Engineer: The target is a phosphopantetheine-binding protein from Streptomyces.

Target sequence: MNQFQKVITDVLSDHFKVDRQLIHSDATFADIRFDSLVLVELALVLENELDIRVADGELRDHMTIAEAAELVAAKKAVL

Starting minibinder: MKELLKELEELEKEFEEFADKNREYFGPEEIKLYRQGQRRIQELEKEAKKGKDSLSLSIKIKYLKKAIKRLIDKIKEKRALRRRRRRR

Here is the predicted structure of the unmutated complex.
């Protein structure tokens, strides 16, 4: 699990109160009952925590936790 | 805690009033986002009434307000575009 998957997991558990047992790499945001407004809220939290930009619609309900972590990792990459 | 509940109740009222006045600019997606936002406000109102950790709740309200503002700004942009077209 990369460091960004841990950050996302902690945000989901601490801010959104998702049961940690439901938070795993293959879970989608739809699996944890996130809707489109909650995904905007999540994006805003992640932007602040990680100092990145998450455009409207980049986080989608069919994305897995692992895919979201890869998105965030790509945004933090330099070179 | 009383201040956070009042803040949520004001947000709920202001969001409803905005939606009522601008209903013609709400398509299916905006209606869905509106319902989700009101449900989320009501969830936080329940947390405020339980009197739990107020700092955690303040942070949640901050980000919910930002998410709702993005919807409001989207509607205002639609409204401005339609008003310009009507002035042709």
């Amino acid at each position: 699990m990369n460091q960004f998957q841990k950050v996302i997991t902690d945000v989901l558990s601490d801010h959104f109160k998702v049961d940690r047992q439901l938070i795993h790499s293959d879970a989608t945001f739809a699996d944890i009952r996130f809707d489109s407004l909650v995904l905007v809220e999540l994006a805003l939290v992640l932007e602040n925590e990680l100092d990145i930009r998450v455009a409207d619609g980049e986080l989608r309900d069919h994305m897995t936790i692992a895919e979201a972590a890869e998105l965030v990792a790509a945004k933090k990459a330099v070179l | 805690m009383k201040e956070l509940l009042k803040e949520l109740e004001e947000l709920e009222k202001e969001f409803e009033e905005f939606a009522d006045k601008n209903r013609e600019y709400f398509g299916p997606e905006e209606i869905k986002l509106y319902r989700q936002g009101q449900r989320r406000i009501q969830e936080l109102e329940k947390e405020a009434k339980k009197g739990k950790d107020s700092l955690s709740l303040s942070i949640k309200i901050k980000y919910l307000k930002k998410a709702i503002k993005r919807l409001i700004d989207k509607i205002k942009e639609k409204r401005a575009l339609r008003r310009r077209r009507r002035r042709r």

Analyst: Every structure and outcome here is a computed prediction, with nothing measured experimentally.

Engineer: The first round is Arg70Tyr. Binder Arg70 touches target Val40 and Leu44 and forms a salt bridge with Asp56. With this replacement, would we expect a poorer binder?

Analyst: No, one about as good, so the start remains the working design. Tyrosine touches target Val40 and hydrogen-bonds to Asp56, perhaps offsetting the lost bridge.

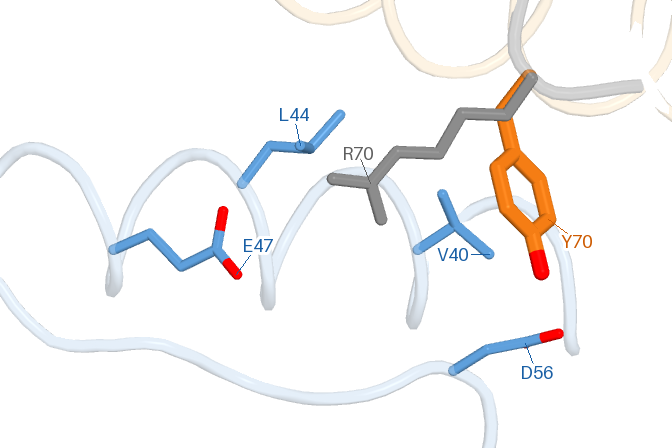
Arg70Tyr near target Val40, Leu44 and Asp56, with the old side chain gray, the new one orange and target residues blue. Here and below, any dashes link polar atoms that lie close in one sampled model; a bond that most other predictions lack is treated as absent in the text.

Engineer: Binder Arg39 pairs with target Asp35, while Lys60 rests on target His15, near the like-charged Lys17. Would Arg39Lys/Lys60His make the binder better?

Analyst: Probably not; predicted binding is worse, and both are dropped. The binder has no reliable placement, so the contacts cannot explain why.

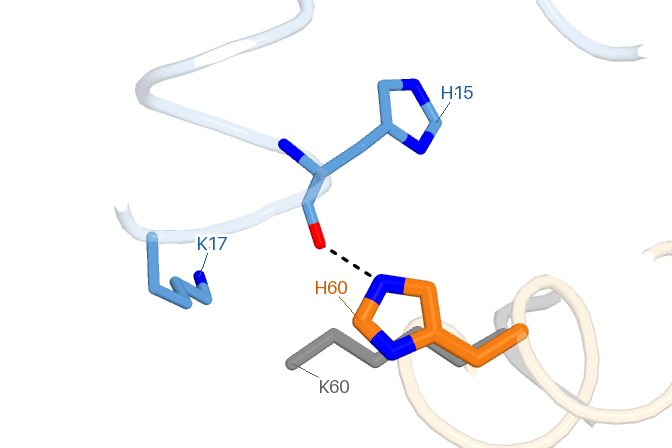
Lys60His beside target His15 and Lys17.

Engineer: Gln36, in the binder's second helix, touches target Asp35 and hydrogen-bonds to Ser36 and the Leu37 backbone. Estimate whether Gln36Asp improves, impairs or maintains binding.

Analyst: It likely improves binding greatly, and joins the working design. Aspartate hydrogen-bonds to both the side chain and backbone of target Ser36. That serine begins a helix, where exposed backbone amides welcome negative charge, which may outweigh repulsion from target Asp35.

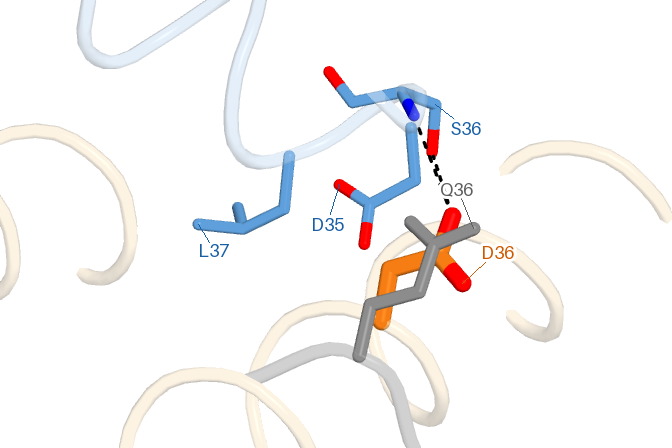
Gln36Asp with target Asp35, Ser36 and Leu37.

Engineer: In the binder's third helix, Lys60 touches target His15 and Lys66 grazes Leu44. How would you characterise the impact of Lys60Met/Lys66Thr on the bound state?

Analyst: It is predicted to be strongly destabilised, so neither stays. Met60 touches target His15 and Phe16, and Thr66 meets Leu44, but binder Ala67 loses target Glu41. Removing positive charge may hurt against this acidic target, though neither replacement is isolated.

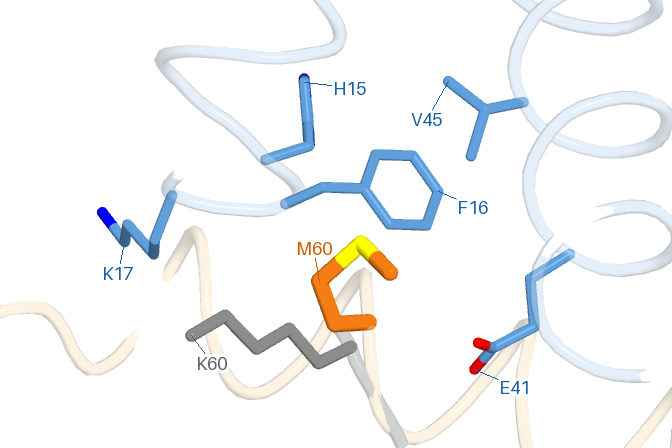
Lys60Met near target His15, Phe16 and Lys17.

Engineer: Binder Leu64 only brushes target Leu37 and Glu41. Is the binder improved by Leu64Arg?

Analyst: It appears not; predicted binding worsens sharply, and leucine stays. No convincing complex emerges. Despite the nearby glutamate, there may be too little room for a long, charged side chain.

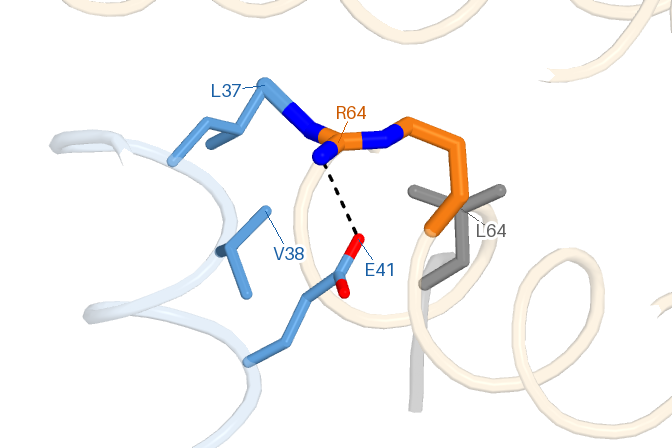
Leu64Arg near target Leu37, Val38 and Glu41.

Engineer: Binder Arg70 now touches target Leu44 and bridges to Glu47 and Asp56. Suppose Arg70His were present. Would the binder be poorer?

Analyst: Yes, it is predicted to be, so arginine stays. Histidine touches target Val40 and hydrogen-bonds to Asp56, as tyrosine does. Here, though, binder Asp36 loses its bonds to target Ser36, and binder Arg39 its bridge to Asp35. Those distant losses may explain the decline.

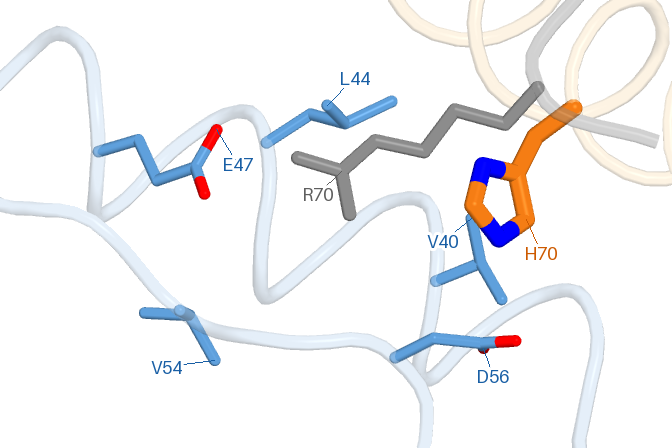
Arg70His near target Val40, Leu44, Glu47 and Asp56.

Engineer: Binder Arg40 pairs with target Glu41. Binder Tyr63 lies against target His15, Glu41, Leu44 and Val45 and hydrogen-bonds to Asn48. Would Arg40Ala/Tyr63Leu make a better binder?

Analyst: Probably not; it looks far worse and is discarded. The docking is uncertain. Alanine cannot form the bridge, and leucine lacks the broad ring and hydroxyl, so either could be responsible.

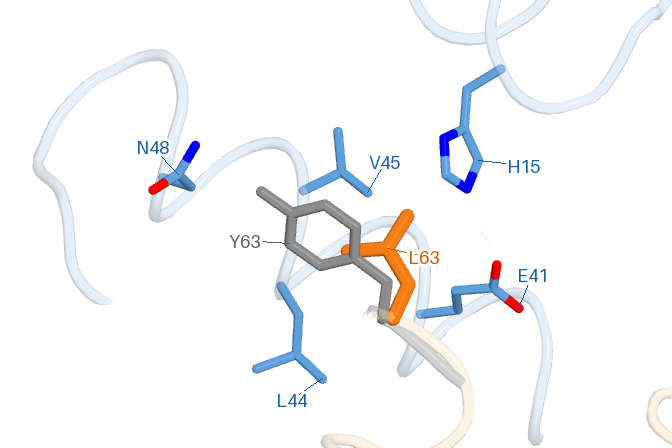
Tyr63Leu, overlaid on the earlier design's pose, with target His15, Glu41, Leu44, Val45 and Asn48.

Engineer: Next, Arg40Tyr/Ala67Pro. Binder Arg40 has its bridge to target Glu41, and Ala67 nestles against target Leu37, Val40 and Glu41. Is binding improved, impaired or maintained?

Analyst: Likely impaired, severely, so neither is kept. No dependable binding mode appears. Tyrosine removes the charge, and proline may distort the binder's third helix.

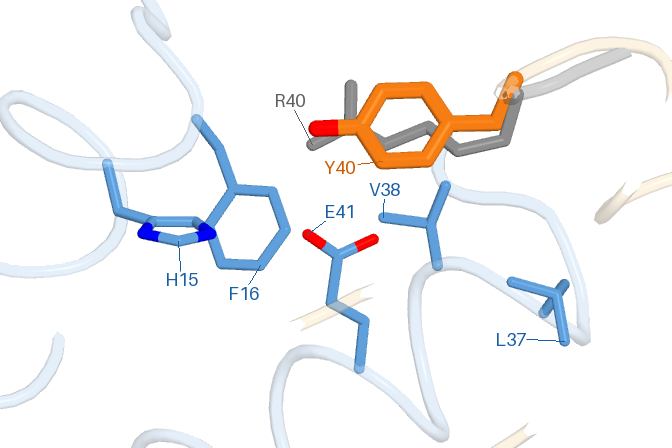
Arg40Tyr, overlaid on the earlier design's pose, near target Phe16, Leu37 and Glu41.

Engineer: How does Ala67Met alone affect the bound state, given that alanine's contact with target Leu37, Val40 and Glu41?

Analyst: The modelled complex is greatly destabilised, and alanine stays. The binder finds no clear position. The helices probably approach too closely here for anything much larger than a methyl group.

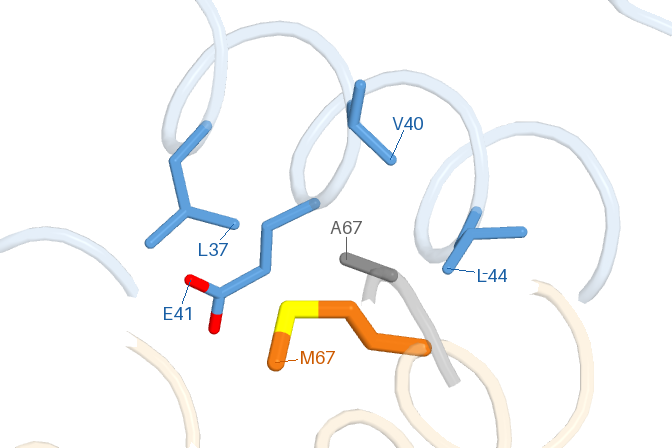
Ala67Met facing target Leu37, Val40, Glu41 and Leu44.

Engineer: Is the binder improved by Arg39Tyr/Ala67Lys? Its Arg39 pairs with target Asp35, and Ala67 sits against target Leu37, Val40 and Glu41.

Analyst: It appears not; predicted binding falls steeply, and both are rejected. The arrangement is unresolved. Lysine could crowd the site as methionine seems to, and the lost bridge may contribute.

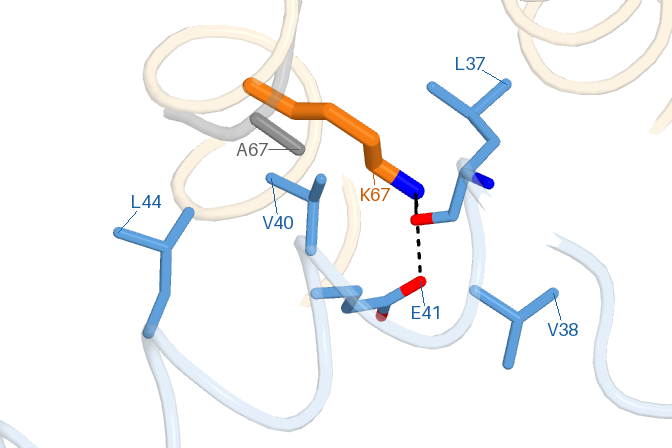
Ala67Lys near target Leu37, Val40 and Glu41.

Engineer: Gly37, in the binder's second helix, makes slight contact with target Leu37. Would Gly37Ala give a poorer binder?

Analyst: Yes, in the prediction, so glycine stays. Binder Ala37 and Arg40 now press on target Leu37, but binder Ala67 loses that leucine and Glu41, and binder Asp36 loses its bond to the Ser36 backbone. Even a methyl group seems to nudge the partners out of alignment.

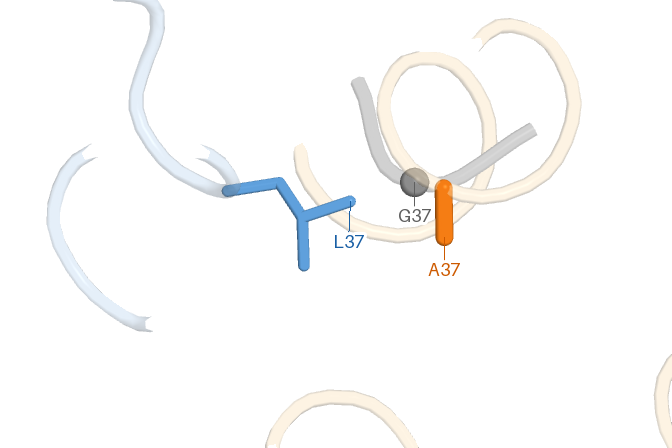
Gly37Ala beside target Leu37.

Engineer: Binder Tyr63 covers the target patch from His15 to Leu44, Val45 and Asn48, while Arg70 touches Leu44 and pairs with Glu47 and Asp56. Would Tyr63Arg/Arg70Tyr help?

Analyst: Probably not; it looks much worse and is set aside. The placement is unreliable. Tyr70 is tolerated in the starting design, so suspicion falls on losing the Tyr63 ring, though the backgrounds differ.

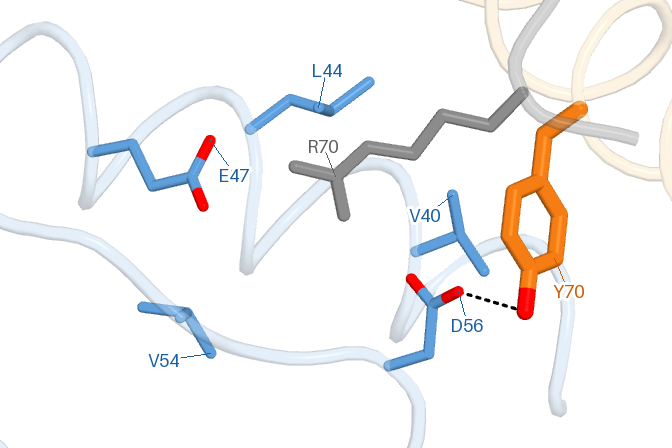
Arg70Tyr near target Val40, Leu44, Glu47 and Asp56.

Engineer: Binder Ile59 skims target His15, and Leu64 skims target Leu37 and Glu41. Estimate the effect of Ile59Asn/Leu64Ala on binding.

Analyst: It likely improves, and both enter the working design. Asn59 and Ala64 only graze target His15 and Glu41, respectively, while binder Arg40 gains contact with target Leu37. Less bulk at 64 may allow a closer fit, consistent with the arginine result there, but the credit cannot be divided.

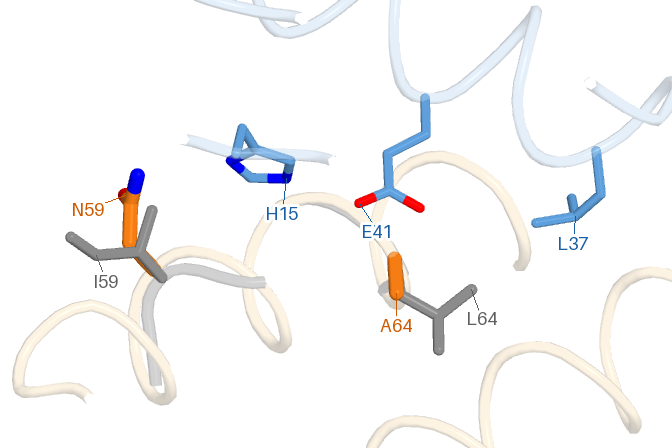
Ile59Asn/Leu64Ala near target His15, Leu37 and Glu41.

Engineer: Binder Lys69 has no lasting target contact, and Arg70 now touches target Leu44 and pairs with Glu47. What does Lys69Gln/Arg70Lys do to the bound state?

Analyst: It is predicted to be stabilised, and both are carried forward. Gln69 makes no persistent contact either. Lys70 keeps target Leu44 and bridges to Asp56 instead. That pairing may suit the present fit, though Gln69 could contribute indirectly.

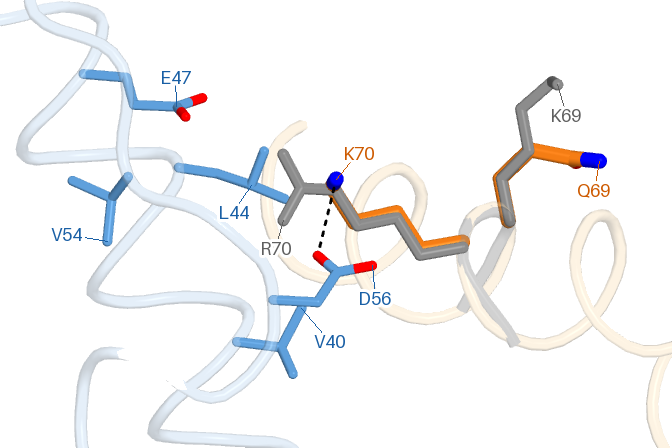
Lys69Gln/Arg70Lys near target Leu44, Glu47 and Asp56.

Engineer: Arg84, near the binder's C-terminus, has no regular contact with the target. Is the binder improved by Arg84Ala?

Analyst: It appears not; predicted binding is about the same, and arginine stays. Alanine also sits clear of the target, which probably explains the indifference.

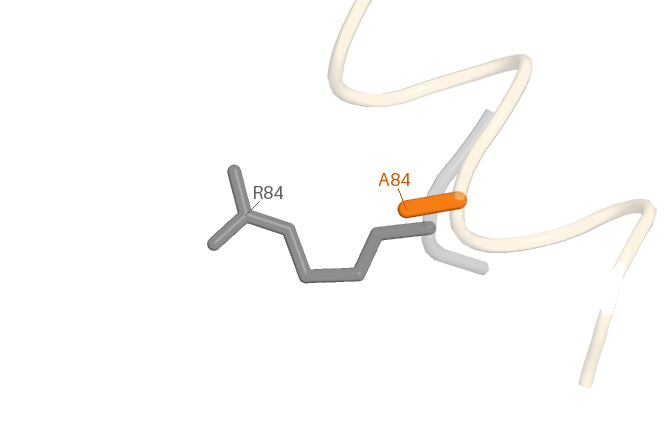
Arg84Ala, with no target residue close enough to draw.

Engineer: Leu33, in the binder's second helix, leans on target Ser36 and Leu37. Suppose Leu33Phe were present. Would binding be poorer?

Analyst: No, it is expected to be much the same, so leucine remains. The ring keeps those contacts and reaches target Val40, as does binder Lys70. Binder Asp36 gains a hydrogen bond to target Ser36 but loses contact with Leu37, so the changes may cancel.

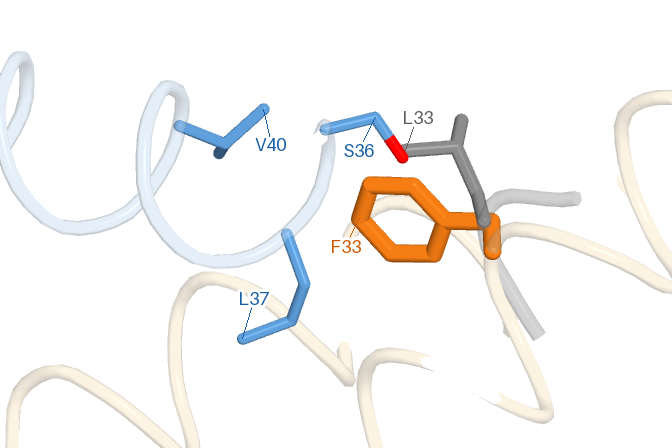
Leu33Phe with target Ser36, Leu37 and Val40.

Engineer: Binder Gly37 lies just against target Leu37, and Lys70 touches target Leu44 and pairs with Asp56. Would Gly37Leu/Lys70Arg make the binder better?

Analyst: Probably not; it looks far worse, and neither is kept. No trustworthy complex forms. Earlier working designs accommodate Arg70, whereas even alanine hurts at binder position 37, so leucine is the likelier cause.

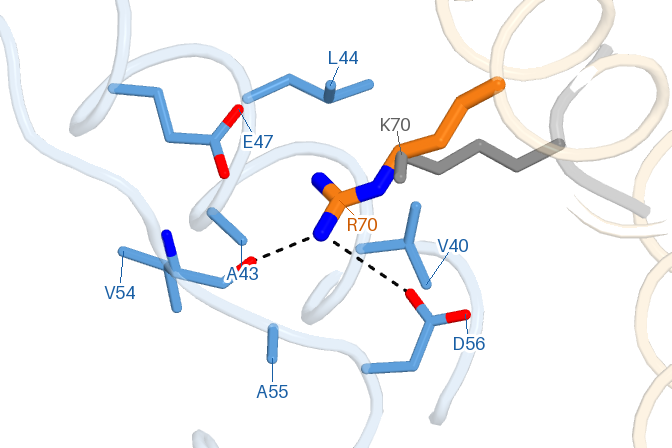
Lys70Arg near target Val40, Leu44, Glu47 and Asp56.

Engineer: Which design is best overall?

Analyst: The one carrying Gln36Asp/Ile59Asn/Leu64Ala/Lys69Gln/Arg70Lys. It is predicted to bind far better than the start, with a confidently modelled interface.

Final sequence: MKELLKELEELEKEFEEFADKNREYFGPEEIKLYRDGQRRIQELEKEAKKGKDSLSLSNKIKYAKKAIQKLIDKIKEKRALRRRRRRR

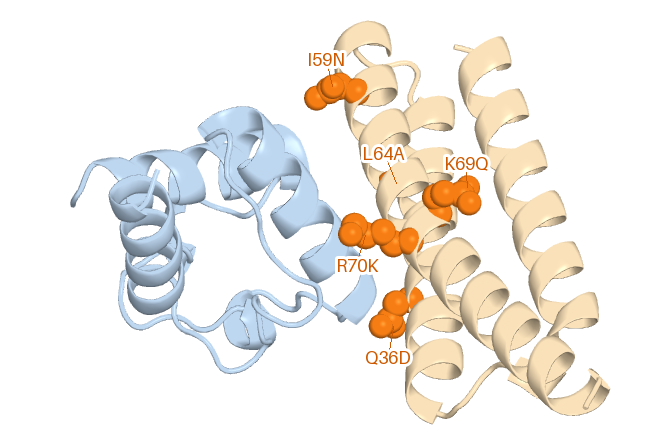
The final complex, target pale blue and binder pale orange, with side chains that differ from the start as orange spheres.

Engineer: What does this target want from a binder?

Analyst: The predictions favor aspartate at binder position 36, hydrogen-bonding to the backbone of target Ser36, the clearest single gain. Binder Tyr63 spreads across target His15, Glu41, Leu44 and Val45 and bonds to Asn48, while leucine or phenylalanine at binder 33 covers target Ser36 and Leu37.

Around these, binder Arg39, Arg40 and Lys70 pair with target Asp35, Glu41 and Asp56, and binder Lys60 rests on target His15. The case for keeping Arg39, Arg40, Lys60 and Tyr63 is less certain, since they change only in combinations.

Near target Leu37, Val40 and Glu41, the predictions favor small binder residues: glycine at 37, alanine at 67 and probably alanine at 64. They argue against added bulk at those positions, and against histidine at 70. Extra contact counts for little if it disturbs the fit elsewhere.